# Designing a minibinder against the response regulator PleD

The target is the response regulator PleD from Chloroflexota, possibly a single domain of it.

Target sequence: MTPISDWRVLVIEDEADSMEVVKELFEHHQVSCWAVGTAEEALAMIAEVQPNLFVVDLALPGMDGWGFLKTIKDDPNTAHIPAVAVTAYHSANVARQAIDAGFRAYFPKPLDTMSFVRELSRMLG

Starting binder: NIEENYEIKLELEELIEKMYGNDPLYIYYTVLKNFLNSADEDDEEQFKEVLRDIYEIAKSGEGKYGPEIDEIIEFLEEVLN

This is the structural model for those sequences.
Amino acid sequence: MTPISDWRVLVIEDEADSMEVVKELFEHHQVSCWAVGTAEEALAMIAEVQPNLFVVDLALPGMDGWGFLKTIKDDPNTAHIPAVAVTAYHSANVARQAIDAGFRAYFPKPLDTMSFVRELSRMLG
Amino acid sequence: NIEENYEIKLELEELIEKMYGNDPLYIYYTVLKNFLNSADEDDEEQFKEVLRDIYEIAKSGEGKYGPEIDEIIEFLEEVLN
Repeated sequence: MTPISDWRVLVIEDEADSMEVVKELFEHHQVSCWAVGTAEEALAMIAEVQPNLFVVDLALPGMDGWGFLKTIKDDPNTAHIPAVAVTAYHSANVARQAIDAGFRAYFPKPLDTMSFVRELSRMLG
Repeated sequence: NIEENYEIKLELEELIEKMYGNDPLYIYYTVLKNFLNSADEDDEEQFKEVLRDIYEIAKSGEGKYGPEIDEIIEFLEEVLN
């Protein structure tokens, strides 16, 4: 079980309002959080941040969230770190792709501010 | 009718809750819960479309993750024919 105080969350989200919502949710729960706008920036930060959870928007400029997940799963130094998918483009097909890609959880936007951190805690517990 | 759809939604909610906290089923729990929450019991066509989406997603995991997904499939096969 990973207590909330030990979480180190790296958030990948290019849309400013969405990024702020996620940062504020984690700050409210006193969770350590780093947020970046591109998958490339996130990859460059992994060694310094030492994250134990990724929150990944599927639709990103450049490398998208699918490419990010594949990259971390292919690297044995990061393959064990769970990633959750977040998306504004919710559909049955996208949800099935997220399952097949190996995301540990799937959350359509807008995030439910009452339950999001609780659901992540249950996933990591 | 609306009473039948309400009963279907309640039963499906109970089945989906069995996957709560159960790795590797947790992704299925979060996906299926979201789809079911969007279902409108008063809109027969939309309600059936959501049930079909849930069915197709559950079917992709048939036999892979234990009985919880299979129970959802069996229930929906009775409801959708």

All structures and binding effects here are computed, not measured.

## T30F, F35L, D53E

Q: Would these swaps hurt binding relative to the template, the best design so far, which is initially the starting binder?

A: Yes, they are predicted to hurt badly. The template's Thr30 hydrogen-bonds to the backbone of target Tyr106, which phenylalanine's side chain cannot do, and its Phe35 and Asp53 both touch target Ala92. The mutant has no reliable pose, leaving the cause uncertain.

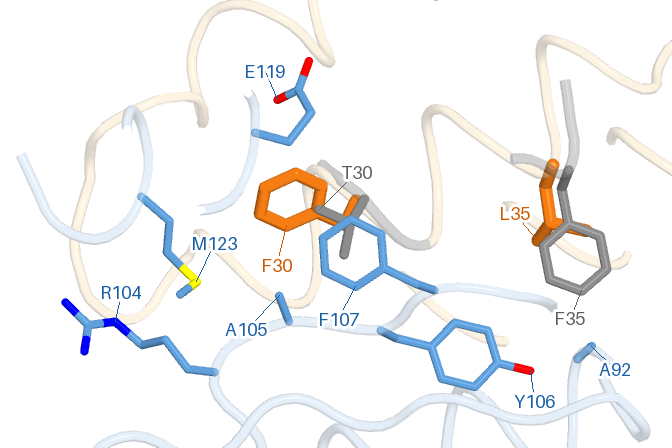
T30F and F35L near target Ala92 and Tyr106, with old side chains gray, new ones orange and target residues blue. In every panel, a dashed line is a polar contact in that particular model; the description keeps to bonds found in a majority of the models.

## Y29A, F35H

Q: Does this pair bring stronger binding than the template's?

A: No, predicted binding weakens sharply, and the mutant cannot be placed confidently. Binder Tyr29 only grazes target Glu119, whereas Phe35 rests against target His90, Ser91 and Ala92. Polar histidine may suit that patch poorly.

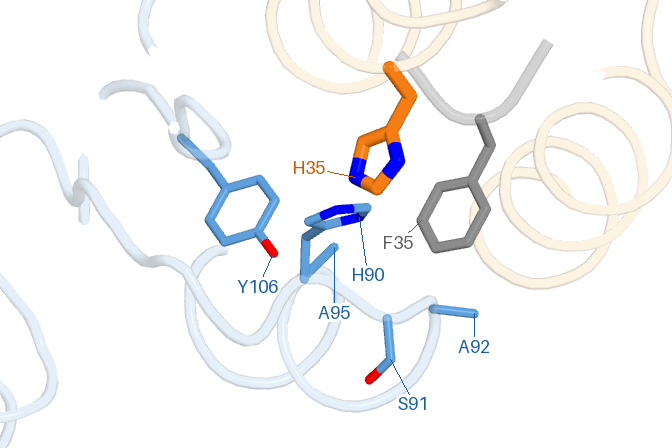
F35H beside target His90, Ser91 and Ala92.

## Y20F, Y26W, Y29W

Q: How does this mutant bind compared with the template?

A: It is modelled to bind about equally, so the template stays. Binder Phe20 still touches target Arg122, without tyrosine's hydrogen bond. Trp26 trades contacts with target Ala105 and Glu119 for Arg122, keeping Met123, while Trp29 leans on target Glu119. New packing may offset lost hydrogen bonds.

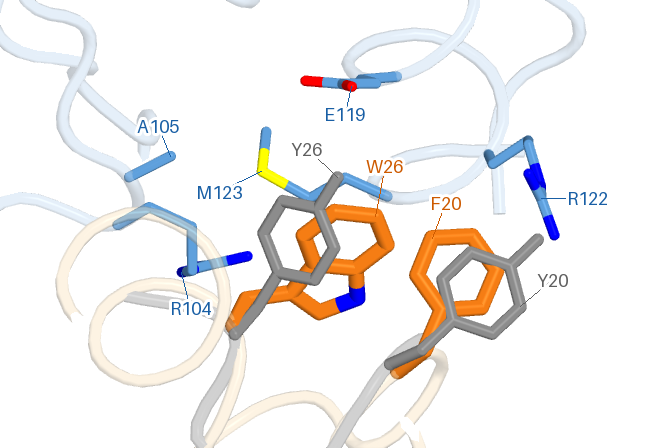
Y26W and Y20F near target Glu119, Arg122 and Met123.

## I27M, I57V

Q: Any binding penalty from these swaps?

A: Yes, a large predicted penalty. Binder Ile27 nestles against target Ile99 and the stretch from Phe103 to Tyr106, with a backbone hydrogen bond to Arg104. Met27 loses that bond and the Ala105 and Tyr106 contacts, and binder Thr30 loses its hydrogen bond too. Val57 still touches target Ala92, so methionine's fit is the likelier problem.

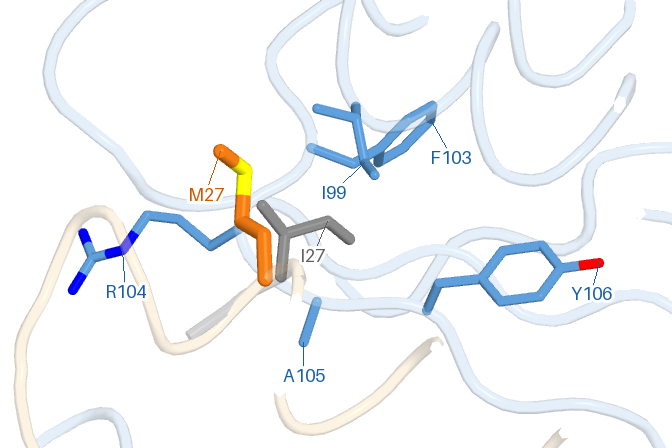
I27M against target Ile99 and Phe103 through Tyr106.

## I27W, Y29N, T30Y

Q: Is this combination expected to enhance or reduce affinity?

A: It is expected to reduce it greatly, and no dependable pose emerges. Large rings replace binder Ile27 and Thr30, which both sit against the target strand carrying Tyr106, so crowding is plausible.

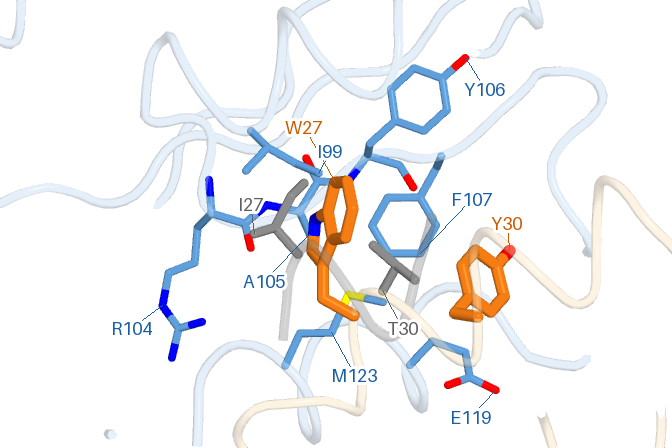
I27W and T30Y near target Ile99, Ala105 and Tyr106.

## I27L, D53N, I57V

Q: Would these swaps hurt how the binder sticks?

A: Yes, severely, by prediction, and the pose becomes uncertain. Leucine branches differently from isoleucine and may fit poorly at binder position 27. The other swaps both alter residues touching target Ala92, so blame cannot be assigned.

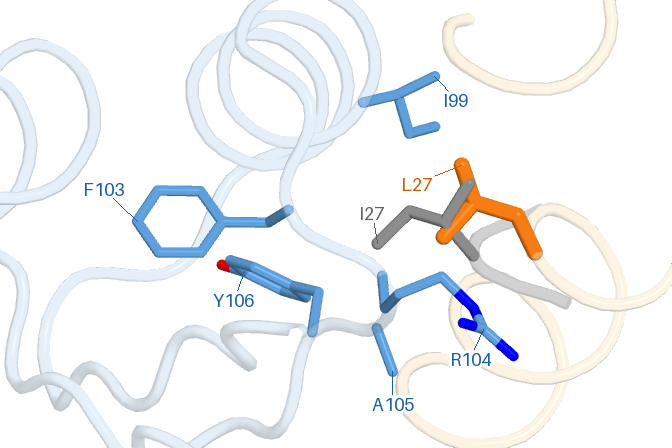
I27L near target Ile99, Phe103 and Tyr106.

## Y26F, V31A, S38E

Q: Does this trio strengthen binding?

A: Yes, stronger binding is predicted, and this mutant becomes the template. Binder Phe26 gives up hydrogen bonds to target Glu119 but packs against it, Ala105 and Met123. Ala31 keeps target Tyr106 while releasing Ala95 and Ile99. Glu38 hydrogen-bonds to target His90, where serine made no lasting contact. Binder Thr30 and Ile57 also reach target Phe107 and Ala95, respectively, perhaps because the smaller Ala31 allows closer seating.

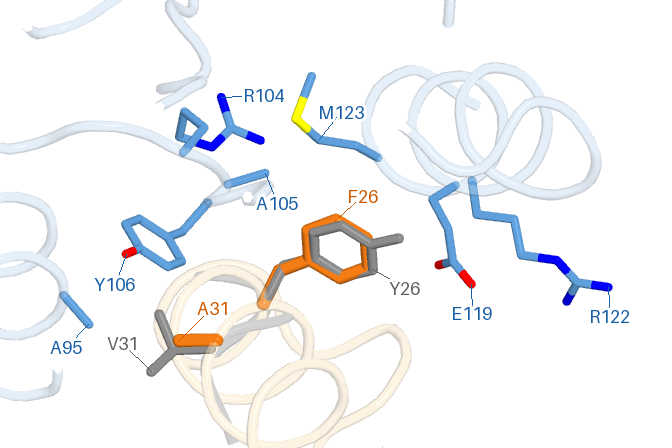
Y26F and V31A near target Ala105, Tyr106 and Met123.

## Y20F, K33F

Q: How does this mutant's binding compare with the template's?

A: Computed binding is about the same, and the template stays. Binder position 20 loses its hydrogen bond to target Arg122, and position 33 its salt bridge to target Glu119. Binder Tyr29 now hydrogen-bonds to both, possibly compensating.

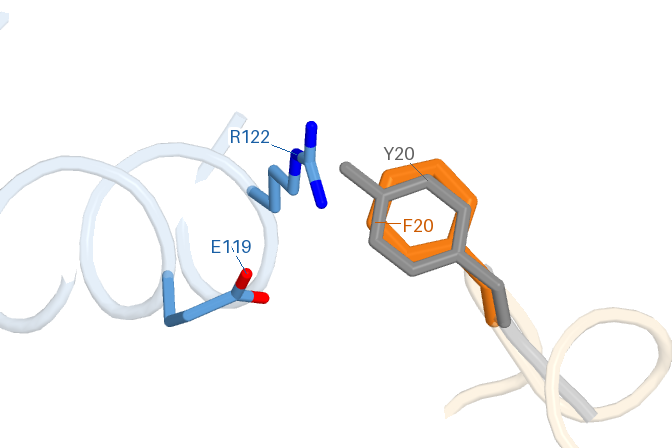
Y20F near target Glu119 and Arg122.

## E3L, Y6K, E41P

Q: Is there a binding penalty here?

A: None is predicted, nor a bonus, so the swaps are dropped. These binder positions, in the first helix and a loop, make no steady target contact before or after.

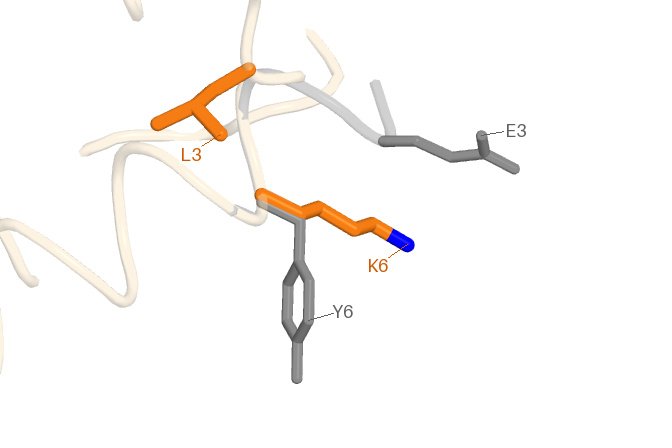
E3L and Y6K, with the old binder laid onto the new pose and no target residue close enough to draw.

## M19L, D23E

Q: Should this pair enhance or reduce affinity?

A: It is expected to enhance it, and the mutant becomes the template. Binder Asp23 only brushes target Arg104 in the outgoing template, while the longer Glu23 packs against it and forms a salt bridge. Binder Glu17 also pairs with target Arg122. Position 19 makes no steady contact either way, so glutamate's reach is the likelier explanation.

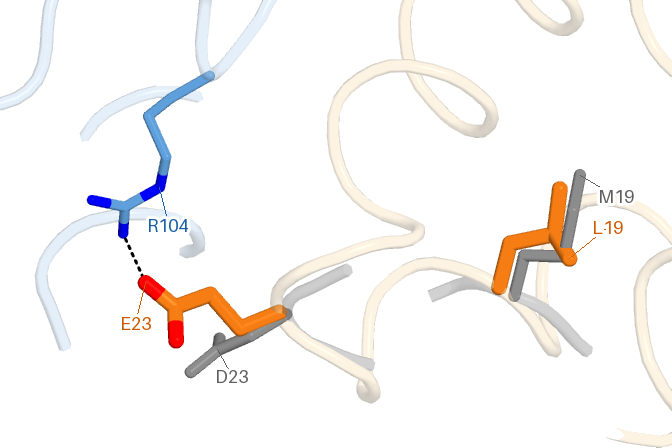
D23E and M19L, with target Arg104.

## I2S, E4K, Y55L

Q: Would these swaps weaken the binder's hold?

A: No, little effect is predicted, and the template stays. Neither the old nor the new side chains steadily touch the target.

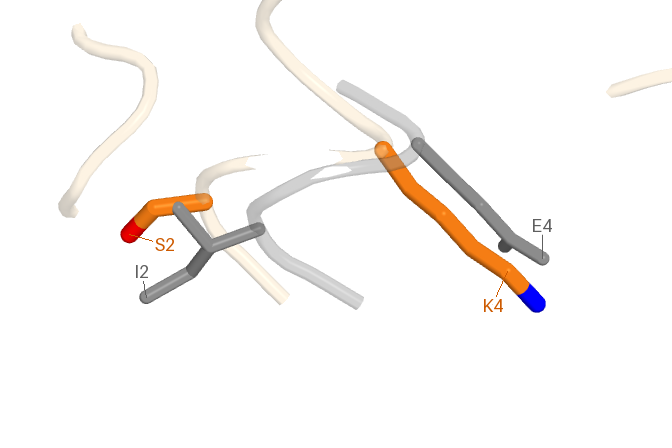
I2S and E4K, with no target residue close enough to draw.

## F35W, E38D

Q: Does this pair tighten binding?

A: No, modelled binding weakens greatly. Binder Trp35 reaches target Ala95 and Tyr106 but leaves His90, and the shorter Asp38 loses glutamate's hydrogen bond to that same histidine. Letting go of target His90 may outweigh the added packing.

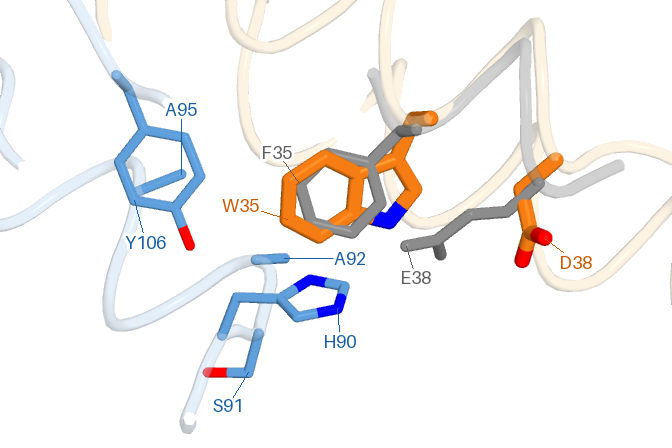
F35W and E38D near target His90, Ala95 and Tyr106.

## F26W, I27V

Q: How does this mutant bind relative to the template?

A: More weakly, by prediction. Binder Trp26 loses target Ala105. Val27 keeps the backbone bond to target Arg104 but no longer reaches Ala98 or Tyr106, and binder Tyr29 releases target Glu119. Trp26 appeared earlier in a neutral mutant, hinting that valine underfills its site.

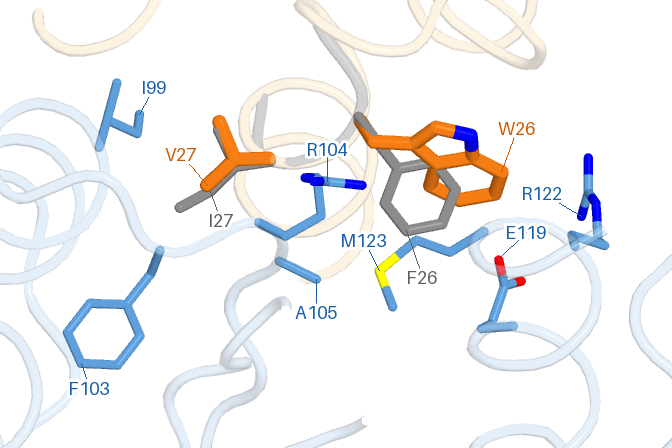
I27V and F26W near target Ile99, Ala105 and Met123.

## Y28L, F35R, I57M

Q: Do these swaps carry a binding penalty?

A: Yes, a heavy computed one, with no trustworthy pose. The template's Tyr28 touches target Ile99, and its Phe35 and Ile57 flank target Ala92. Charged arginine probably suits that small nonpolar side chain poorly, though any swap could contribute.

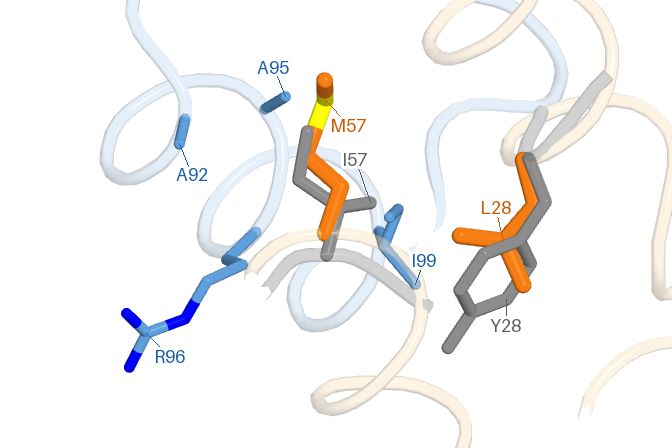
I57M and Y28L near target Ala92, Arg96 and Ile99.

## Y29I, N34Y

Q: Is affinity expected to rise or fall?

A: It is expected to fall. Binder Ile29 cannot make tyrosine's hydrogen bonds to target Glu119 and Arg122, although binder Tyr20 takes them up. Tyr34 keeps target Pro108 and hydrogen-bonds to His90, but may displace binder Phe35, which loses that histidine. The salt bridge from binder Glu17 also disappears.

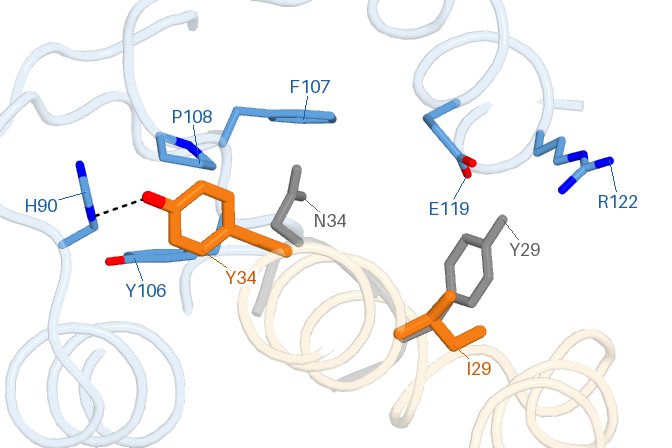
N34Y and Y29I near target His90, Pro108 and Glu119.

## Y29L, T30I, E38R

Q: Would this trio hurt binding?

A: Yes, it is predicted to hurt considerably. Binder Leu29 merely grazes target Arg122, Ile30 lacks the hydroxyl that bonded to target Tyr106, and Arg38 touches target His90 and Pro108 without a hydrogen bond. Packing seems a poor substitute for these polar links, even though binder Asn34 now bonds to the target Tyr106 backbone.

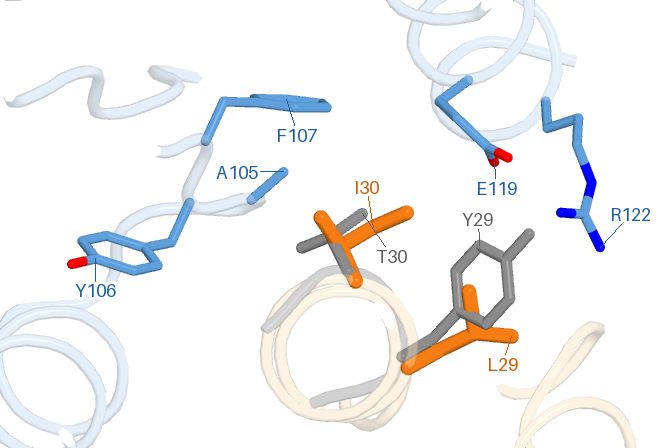
T30I and Y29L near target Tyr106, Glu119 and Arg122.

## E4K, G21D, N34S

Q: Do these swaps bring stronger binding?

A: Yes, the model predicts stronger binding, making this mutant the template. Binder Ser34 touches target Pro108 as asparagine did, and its smaller size may help binder Phe35 gain its contact with target Ala95. Positions 4 and 21 make no steady contact before or after, so the interface explains little of the gain.

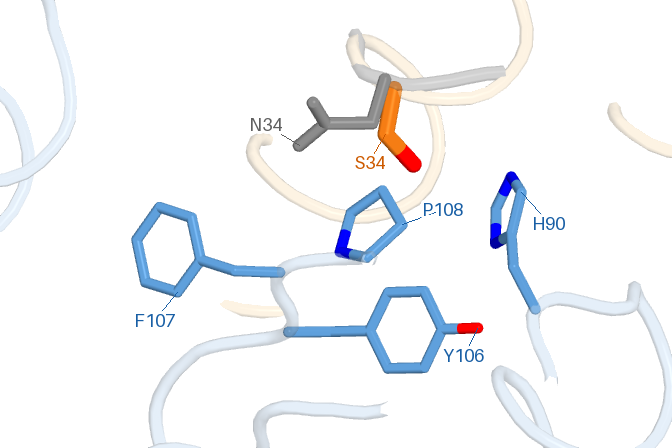
N34S near target His90 and Pro108.

## I27Y, Y28D, D53S

Q: How does this mutant compare with the template in binding?

A: It is predicted to bind far more weakly, with no convincing pose. Tyrosine may overfill binder Ile27's site, while Asp28 puts a charge where a ring touched target Ile99. The part played by Ser53, at a position facing target Ala92, is unresolved.

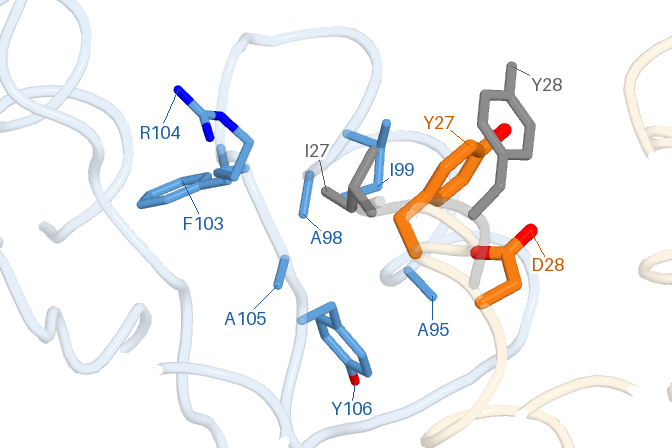
I27Y and Y28D near target Ala98, Ile99 and Tyr106.

## I27K, K33I, E56Q

Q: Any binding penalty from this set?

A: Yes, a steep predicted penalty. Binder Lys27 retains only target Ile99 and Arg104 and loses the backbone bond, suggesting that charge suits this largely nonpolar site poorly. Ile33 forfeits the salt bridge to target Glu119, and Gln56 trades one with target Arg96 for a hydrogen bond to Asn93.

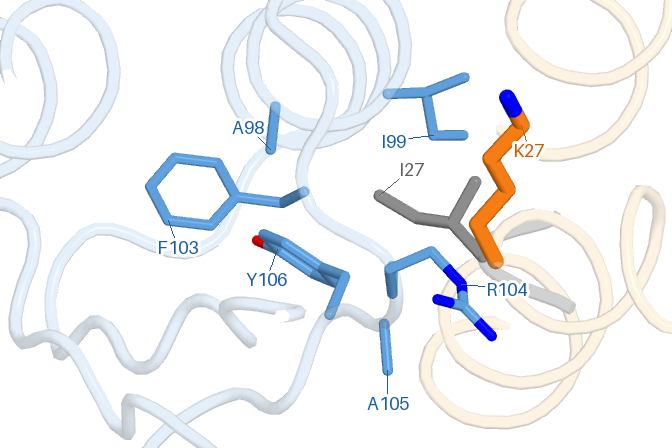
I27K near target Ile99, Arg104 and Tyr106.

## The best design overall

The last template carries E4K, M19L, G21D, D23E, Y26F, V31A, N34S and S38E. It is predicted to bind far better than the starting binder, with a confidently modelled interface.

Final binder: NIEKNYEIKLELEELIEKLYDNEPLFIYYTALKSFLNEADEDDEEQFKEVLRDIYEIAKSGEGKYGPEIDEIIEFLEEVLN

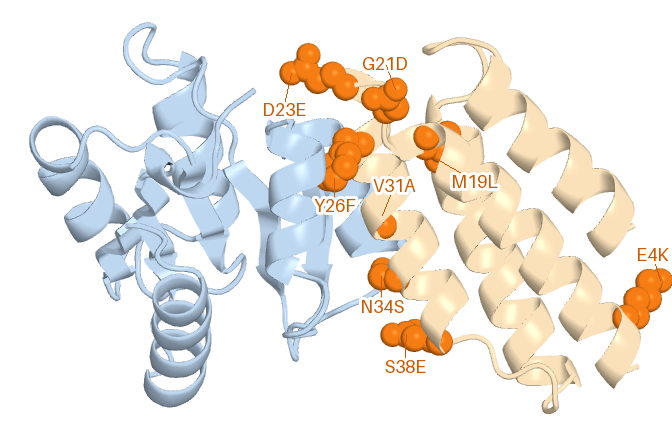
The final complex, with the target pale blue, the binder pale orange and side chains that differ from the start as orange spheres.

## What this target wants

The predictions favor a binder whose second helix lies along the target strand from Ala105 to Pro108. Because swaps came in groups, individual preferences remain inferences.

At the center, they favor binder Ile27 for its nonpolar fit, Thr30 for its hydroxyl bond to the target Tyr106 backbone, and Phe35 against target His90 through Ala95. Every mutant altering one of these fares worse. Phe26 suits target Ala105 and Met123, and small residues at binder positions 31 and 34 accompany gains. Binder Tyr28 covers target Ile99, while Asp53 and Ile57 meet target Ala92.

Around the rim, they favor long acidic side chains: binder Glu17, Glu23, Glu38 and Glu56 meet target Arg122, Arg104, His90 and Arg96, respectively. Binder Tyr29 links target Glu119 and Arg122, while Tyr20 and Lys33 appear more replaceable.

The predictions argue against reshaping or charging binder positions 27 and 35, removing the hydroxyl at 30, adding bulk at 34, or shortening or reversing the charge at 38.